The target is a bacterial protein containing a transcription factor zinc-finger domain: MNKRMKMCPACQQGYLYHSKPKYLHDEIILCDECDAVWLKGMNIFYGEYEKDFYSYVPFMESQGITSECIWEGDLFDHPYYEDENSNDMD

The starting binder is an antibody Fv: VH: EVQLVQSGAEVKKPGASVKVSCKASGYTFTSSVMHWVRQAPGQGLEWIGGIFPGSGSAIYRRKFQGRVTMTADTSTSTVYMELSSLRSEDTAVYYCARHRNRALGYWGQGTLVTVSS VL: DVQVTQSPSSLSASVGDRVTITCRSSQSLLFFNGNIRLSWYLHKPGKAPQLLIYEATNRASGVPDRFSGSGSGTDFTLTISSLQPEDFATYYCMQFRFRMATFGQGTKVEIK

Predicted structure:
Amino acid sequence: MNKRMKMCPACQQGYLYHSKPKYLHDEIILCDECDAVWLKGMNIFYGEYEKDFYSYVPFMESQGITSECIWEGDLFDHPYYEDENSNDMD
Amino acid sequence: EVQLVQSGAEVKKPGASVKVSCKASGYTFTSSVMHWVRQAPGQGLEWIGGIFPGSGSAIYRRKFQGRVTMTADTSTSTVYMELSSLRSEDTAVYYCARHRNRALGYWGQGTLVTVSS
Amino acid sequence: DVQVTQSPSSLSASVGDRVTITCRSSQSLLFFNGNIRLSWYLHKPGKAPQLLIYEATNRASGVPDRFSGSGSGTDFTLTISSLQPEDFATYYCMQFRFRMATFGQGTKVEIK
Repeated sequence: MNKRMKMCPACQQGYLYHSKPKYLHDEIILCDECDAVWLKGMNIFYGEYEKDFYSYVPFMESQGITSECIWEGDLFDHPYYEDENSNDMD
Repeated sequence: EVQLVQSGAEVKKPGASVKVSCKASGYTFTSSVMHWVRQAPGQGLEWIGGIFPGSGSAIYRRKFQGRVTMTADTSTSTVYMELSSLRSEDTAVYYCARHRNRALGYWGQGTLVTVSS
Repeated sequence: DVQVTQSPSSLSASVGDRVTITCRSSQSLLFFNGNIRLSWYLHKPGKAPQLLIYEATNRASGVPDRFSGSGSGTDFTLTISSLQPEDFATYYCMQFRFRMATFGQGTKVEIK
């Protein structure tokens, strides 16, 4: 079946990707247009900052990764698709 | 419908700071990156950085890292750009511009900042 | 950083001429989702820049059809099919491949 890429709910302009920053242990979900980040298992929606989503730079700094190093790795490793964390209900 | 209205011209001495405002209307303020771009006399357009008002997080061109701070006030739909340690080379017209469709489709009117002794 | 280089830096032309400006990127601006991270702007002294073309080929609202863009990877072209008096300006390409933007150095189109 054709899979639809998940549009970023925060900016409604970008698409979400599974992201593998070089020095981060876990993968994250990252928008290719704005700074929005979701952790794996989180509900993907535009809610309250630091509760329902994060910002890339402050998040990486909170993980002990210096500002020079946060741009390394496969930041847009592969698309996050509409069906990944939900039961698809029409 | 989309409007970006910037603060007025500024005259500053070297070593001072300047803070330019950009008030947005006509769209969901917290859902679009706001960019800052400048043009010095006789020079081309130069991107300074951008802020996402939904998080308040900003990304700056490396040249400006450490001298520029962008902030957003969601209660007034206003973005600020503060540039410190001003030099004569910072004399320029400063523009805010809204991100849409991988481009800068809506621009403020510009703010002339003059740095002179 | 992704660099973009425009050619030529300036040109002289007459009303009615076909004008072609090129922009070359140091990295591909095509994302695997099909989006192209290049745009074109017109800038006149004393005015804000004006978006002409987004995603390499799409005319922005209100932009006359004499303006067209092409390219999808590293080599991009802006074409003005029949230059009008209001088209004498400086033209810029801009890339936004990855959270940061870079403008080309500009192409000044002057009356011959």

The site centres on an acidic target loop, D32, E33, C34 and D35. At the start, heavy R102, light R37 and light R99 form salt bridges with this loop, and heavy F52 rests against C34. Heavy I59 and light F98 meet a hydrophobic patch around target W71, while the first light-chain loop reaches target M5, Y17 and P79.

Numbering is sequential along each chain. Binder residues are always marked heavy or light, and unmarked residues belong to the target. Every structure and every effect on binding comes from a computational prediction, and none is measured.

## Round 1: heavy 54, light 32

The heavy G54R/light F32E variant is predicted to gain affinity. Glycine at heavy 54 only grazes the target, whereas arginine forms a salt bridge with D35 and lies against Y49 and F53. Its long, positively tipped side chain plausibly suits an acid flanked by aromatic rings. Light E32 gives up the phenylalanine's packing on Y17 and P79, so the arginine looks the likelier contributor, though neither is tested alone. Both substitutions enter the running best.

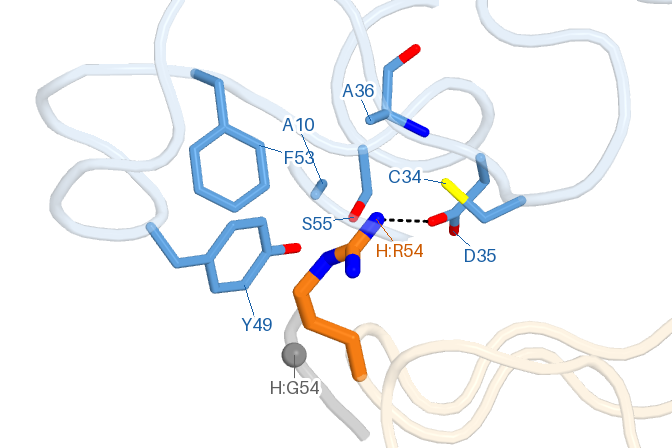
Heavy G54R beside target D35, Y49 and F53, with the old side chain gray, the new one orange and target residues blue. Throughout, dashed lines are the polar contacts of just the one model drawn; the text goes by what most predictions agree on, which may be fewer bonds.

## Round 2: heavy 100, light 97

Of the running best and the heavy R100E/light R97K variant, the better predicted binder is the running best. Heavy R100 only brushes Q13 and light R97 has no stable contact, yet the variant cannot be placed reliably on the target. The old contacts do not explain this, although a charge reversal near the acidic loop could be unfavorable.

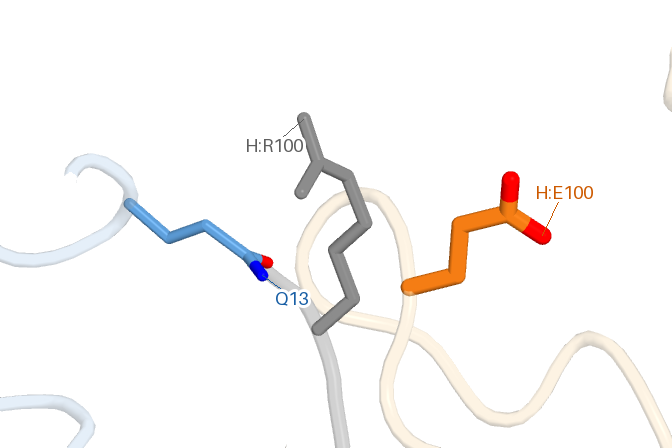
Heavy R100E with target Q13.

## Round 3: heavy 33, 99 and 101, light 33

The variant heavy V33W/heavy H99R/heavy N101H/light N33D is predicted to be affinity-enhancing. Where valine hardly reached E33, heavy W33 hydrogen-bonds to its backbone and packs against W71. Heavy R99 replaces a hydrogen bond to E33 with a salt bridge, a natural match for this acid. Heavy 101 stays at the edge of Q13, and light D33 shifts from M5 and Y17 to Y15, close to the like charge of D32. The gains around E33 may outweigh that repulsion. All four substitutions are carried forward.

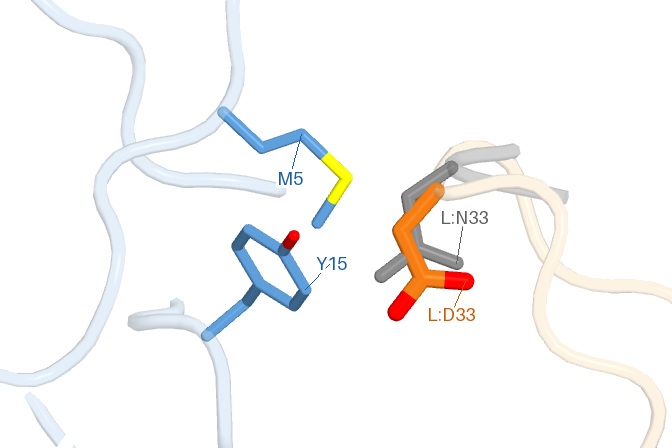
Light N33D near target M5 and Y15, with the old binder laid onto the new pose.

## Round 4: heavy 52 and 100, light 98

The heavy F52Y/heavy R100Q/light F98R variant is modelled to engage the target less strongly than the running best does. Heavy Y52 keeps the packing on C34 and D35, with no new bond for its hydroxyl, and heavy Q100 loses a glancing contact with Q13. Light R98 stays against F76 and bonds to its backbone, but no longer packs against D32. These modest changes do not identify a cause, and the set is dropped.

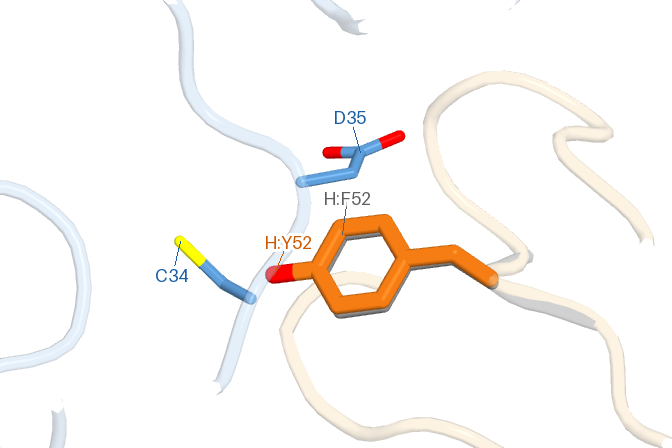
Heavy F52Y against target C34 and D35.

## Round 5: heavy 52, light 98

With heavy F52Y/light F98R, predicted binding suffers greatly. The tyrosine again covers C34 and D35, and light R98 even adds a salt bridge to D77. Elsewhere, light E32 leaves M5 and Y81 for P79, and light R99 loses its bond to the D32 backbone. A new salt bridge evidently does not guarantee a better interface. Only heavy R100Q separates this variant from the previous one, so that substitution appears to soften the loss.

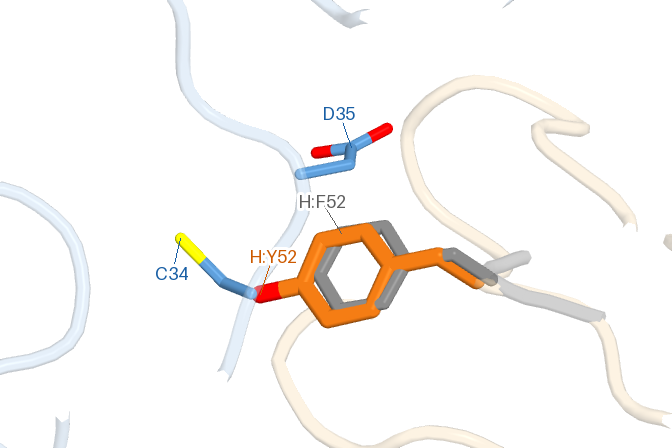
Heavy F52Y with target C34 and D35.

## Round 6: heavy 57 and 59, light 33 and 98

The heavy S57I/heavy I59F/light D33W/light F98M variant loses a great deal of predicted affinity. In the running best, heavy S57 hydrogen-bonds to D35 and the V57 backbone, heavy I59 meets W71, light D33 meets Y15, and light F98 meets D32 and F76. The variant has no dependable pose to compare. Isoleucine cannot make serine's side-chain bonds, and the added bulk may crowd the interface.

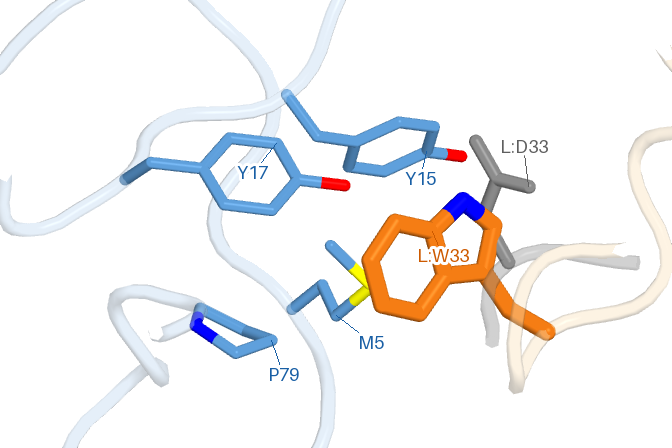
Light D33W among target M5, Y15, Y17 and P79, with the variant laid onto the earlier design's pose.

## Round 7: heavy 100, light 31 and 35

Between the running best and the heavy R100S/light F31N/light N35I variant, the prediction favors the variant. Heavy S100 hydrogen-bonds to Q13, which arginine only skimmed. Light I35 puts a hydrophobic side chain against the Y15 ring, where asparagine had no lasting contact, and light N31 gives up only a faint touch on Y17. Heavy R99, heavy H101 and heavy R102 gain backbone-mediated bonds to the acidic loop, although heavy W33 leaves W71 and heavy S57 leaves D35. The three substitutions join the running best.

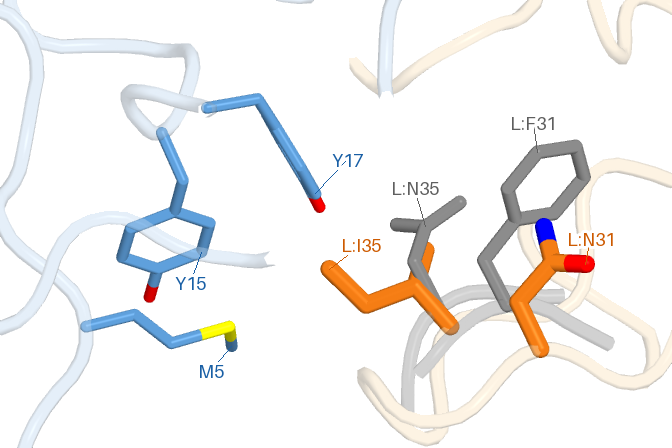
Light N35I and light F31N near target M5, Y15 and Y17, with the old binder laid onto the new pose.

## Round 8: heavy 55 and 100, light 32 and 37

The variant heavy S55Q/heavy S100R/light E32F/light R37Y is computed to be strongly affinity-lowering. It yields no trustworthy pose, and every replaced residue had a role. Heavy S55 bonded to D35, heavy S100 bonded to Q13, and light E32 lay against H78 and P79. Light R37 bonded to Y17 and formed a salt bridge with D32, which tyrosine cannot reproduce. Any of these changes could contribute.

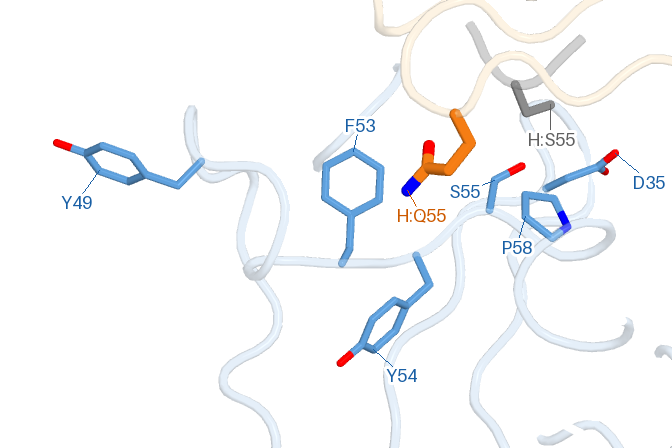
Heavy S55Q near target D35, Y49, F53 and P58.

## Round 9: heavy 57 and 98, light 32 and 99

The heavy S57M/heavy R98T/light E32M/light R99Y variant is expected to engage the target far less strongly than the running best does. Heavy M57 spreads from V57 onto D35, Y56 and W71. Light Y99 keeps the backbone bonds to C31 and C34 and adds packing on F76, but loses the bond to D32. Heavy T98 and light M32 shed contacts with Q13 and H78, respectively. Heavy R99 and heavy R102 also lose bonds to D32, suggesting that the extra packing comes at the acidic loop's expense.

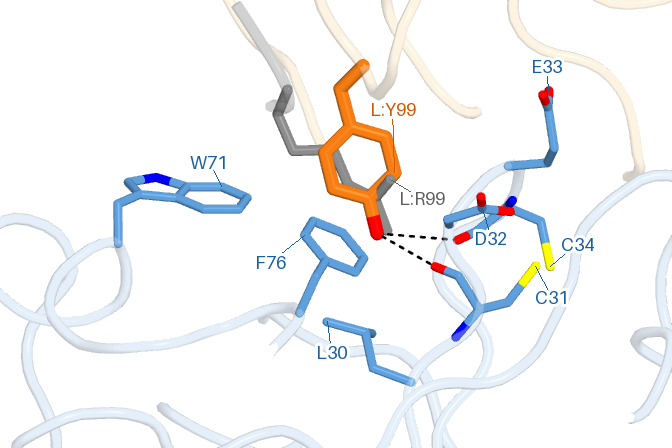
Light R99Y among target C31, D32, C34, W71 and F76.

## Round 10: heavy 101 and 102, light 35 and 99

With heavy H101S/heavy R102H/light I35F/light R99W, modelled binding suffers badly. Heavy S101 loses the backbone bond to E33, and heavy H102, shorter than arginine and mostly uncharged, loses the salt bridge to D32. Light F35 scarcely meets Y15. Light W99 packs broadly, including on L30, Y56 and F76, but gives up the backbone bonds to C31 and D32. Again, added packing seems unable to replace polar contacts with the loop.

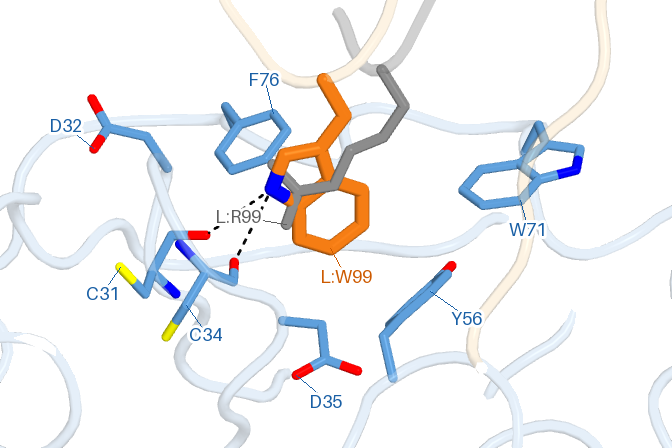
Light R99W among target C34, D35, Y56, W71 and F76.

## Round 11: heavy 57 and 59

The heavy S57W/heavy I59Q variant is predicted to lose much affinity. Heavy W57 keeps contact with V57 and reaches W71, while heavy Q59 loses the isoleucine's packing on that same ring. Light R99 also loses its bond to the D32 backbone. Excess bulk at heavy 57, lost packing at heavy 59, or both could be responsible.

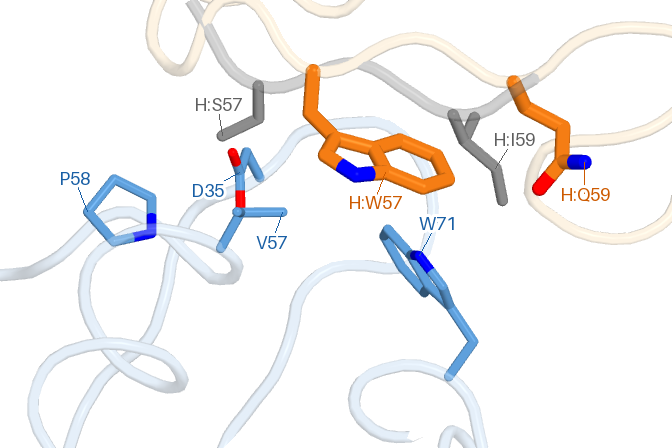
Heavy S57W and heavy I59Q near target D35, V57, P58 and W71.

## Round 12: heavy 31 and 100, light 98 and 99

Of the running best and the heavy S31G/heavy S100Q/light F98R/light R99T variant, the better predicted binder is the variant. Light T99 gives up the arginine's backbone bonds to C31, D32 and C34 and sits against W71 and F76. Heavy G31 remains peripheral, heavy Q100 loses the bond to Q13, and light R98 leaves F76.

These local changes do not explain the gain. Elsewhere, however, heavy W33 regains W71, heavy S57 bonds to D35 again, and heavy R102 packs against E33. Perhaps the compact threonine lets the partners settle together in a way that tyrosine and tryptophan do not. All four substitutions are kept, including light F98R, previously seen only in losing combinations.

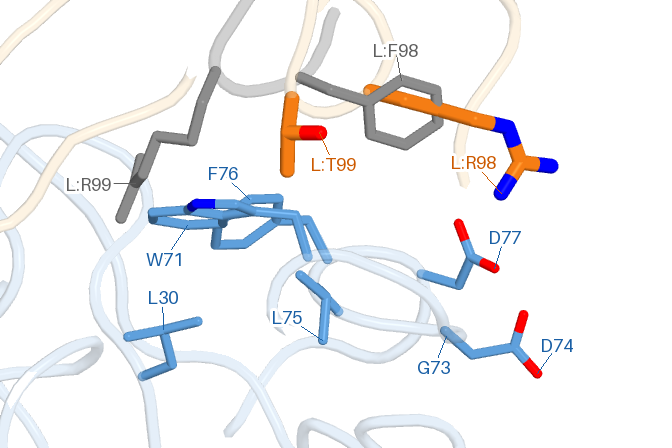
Light R99T and light F98R near target W71, G73, D74, F76 and D77.

## Round 13: heavy 102, light 35

The variant heavy R102S/light I35V is predicted to be sharply affinity-lowering. Heavy S102 still hydrogen-bonds to E33 but cannot make the arginine's salt bridges to D32 and E33. Light V35, one carbon smaller than isoleucine, no longer holds Y15. Both lost charge and lost reach probably matter, though their shares cannot be separated.

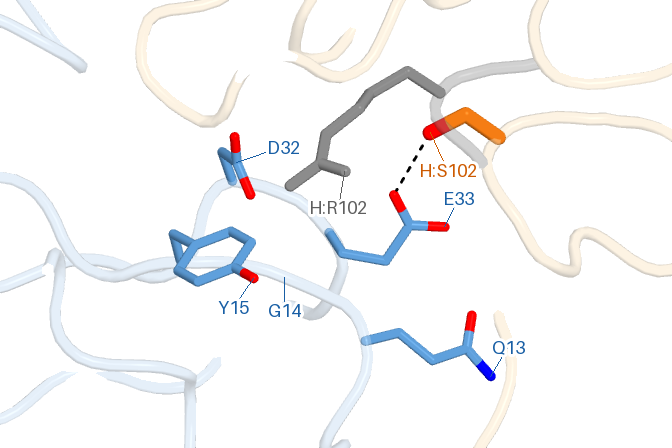
Heavy R102S beside target Q13, D32 and E33.

## Round 14: heavy 52, 54 and 102

The heavy F52K/heavy R54G/heavy R102S variant is modelled to engage the target much less strongly than the running best does. Heavy K52 keeps the packing on C34 and D35 and adds a salt bridge to D35. However, heavy G54 abandons D35, Y49 and F53, and heavy S102 retains only a trace of contact with E33. The lysine apparently cannot make up for the missing arginines.

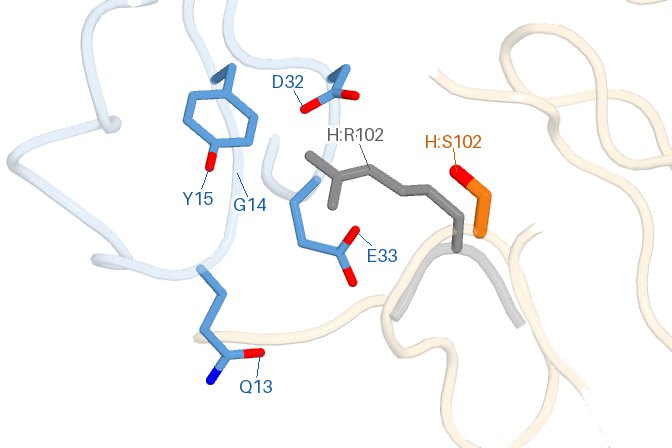
Heavy R102S with target Y15, D32 and E33.

## Round 15: heavy 54, 59 and 99

With heavy R54H/heavy I59W/heavy R99K, computed binding suffers severely. Heavy H54 keeps Y49 but loses F53 and the salt bridge to D35. Heavy W59 extends from W71 to S67 and E68, and heavy K99 preserves the salt bridge to E33. Heavy W33, heavy S55 and heavy S57 all lose contacts too, which suggests a wider disturbance around D35 and W71.

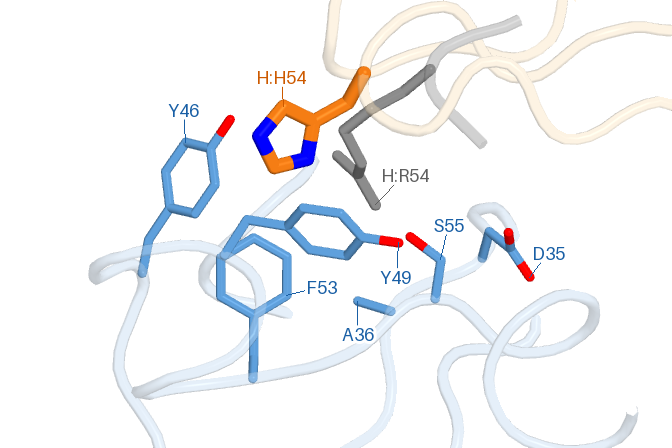
Heavy R54H beside target D35, Y49 and F53.

## Round 16: heavy 31, 52 and 59, light 31

The heavy G31D/heavy F52V/heavy I59D/light N31V variant roughly keeps its predicted affinity. Heavy D31 gains packing on C11 and a hydrogen bond to Y46. Heavy V52 holds D35 but loses C34, heavy D59 still lies against W71, and light V31 loses a bond to the F76 backbone. Gains and losses may cancel, and the running best is unchanged.

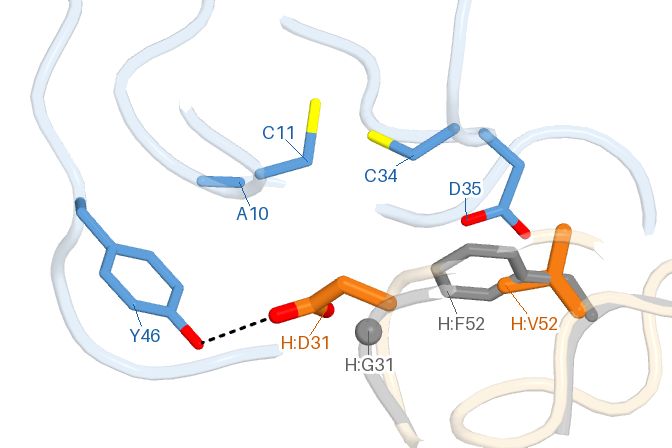
Heavy G31D and heavy F52V near target C11, C34, D35 and Y46.

## Round 17: heavy 55 and 57

Between the running best and the heavy S55M/heavy S57D variant, the prediction favors the running best by a wide margin. Both serines hydrogen-bond to D35, and no reliable pose emerges once they are replaced. Methionine lacks the hydroxyl, and aspartate would put a negative charge beside the target's own, so lost bonds and repulsion are plausible causes.

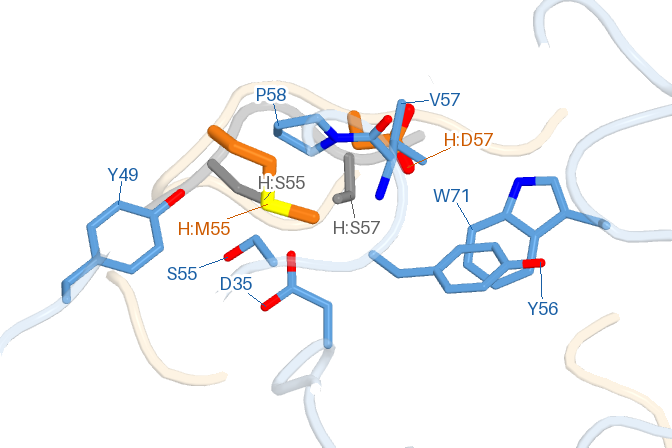
Heavy S57D and heavy S55M near target D35, V57 and P58, with the variant laid onto the earlier design's pose.

## What the target wants

The overall best is the round 12 design: VH: EVQLVQSGAEVKKPGASVKVSCKASGYTFTGSWMHWVRQAPGQGLEWIGGIFPRSGSAIYRRKFQGRVTMTADTSTSTVYMELSSLRSEDTAVYYCARRQHRALGYWGQGTLVTVSS VL: DVQVTQSPSSLSASVGDRVTITCRSSQSLLNEDGIIRLSWYLHKPGKAPQLLIYEATNRASGVPDRFSGSGSGTDFTLTISSLQPEDFATYYCMQFRRTMATFGQGTKVEIK

It carries heavy S31G/V33W/G54R/H99R/R100Q/N101H and light F31N/F32E/N33D/N35I/F98R/R99T. Its interface is modelled with confidence, and it is predicted to bind far better than the starting design.

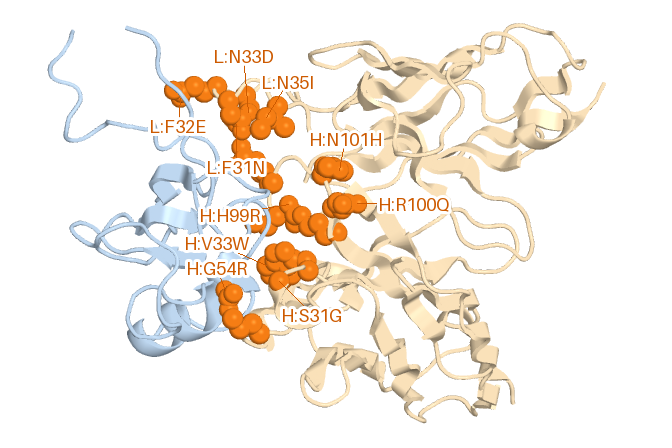
The whole final complex, with the target pale blue, the binder pale orange and side chains that differ from the start as orange spheres.

Because substitutions come in groups, preferences at single positions are inferences. Above all, the predictions favor long, positive side chains around the acidic loop: heavy R54 at D35, heavy R99 at E33, heavy R102 across D32 and E33, and light R37 at D32. They also favor small hydrogen-bonding serines at heavy 55 and heavy 57, beside D35.

Around this core, they favor well-fitted packing, with heavy W33 and heavy I59 on W71, a compact light T99 on W71 and F76, and light I35 on Y15. Heavy 31, heavy 52, heavy 59 and light 31 allow some variation, at least in combination.

The changes to avoid, on these predictions, are removing the arginines at heavy 54 or heavy 102, replacing the two serines with larger or acidic residues, and putting large aromatics at heavy 59 or light 99. Extra packing is not expected to pay when it loosens the hold on D32, E33 and D35.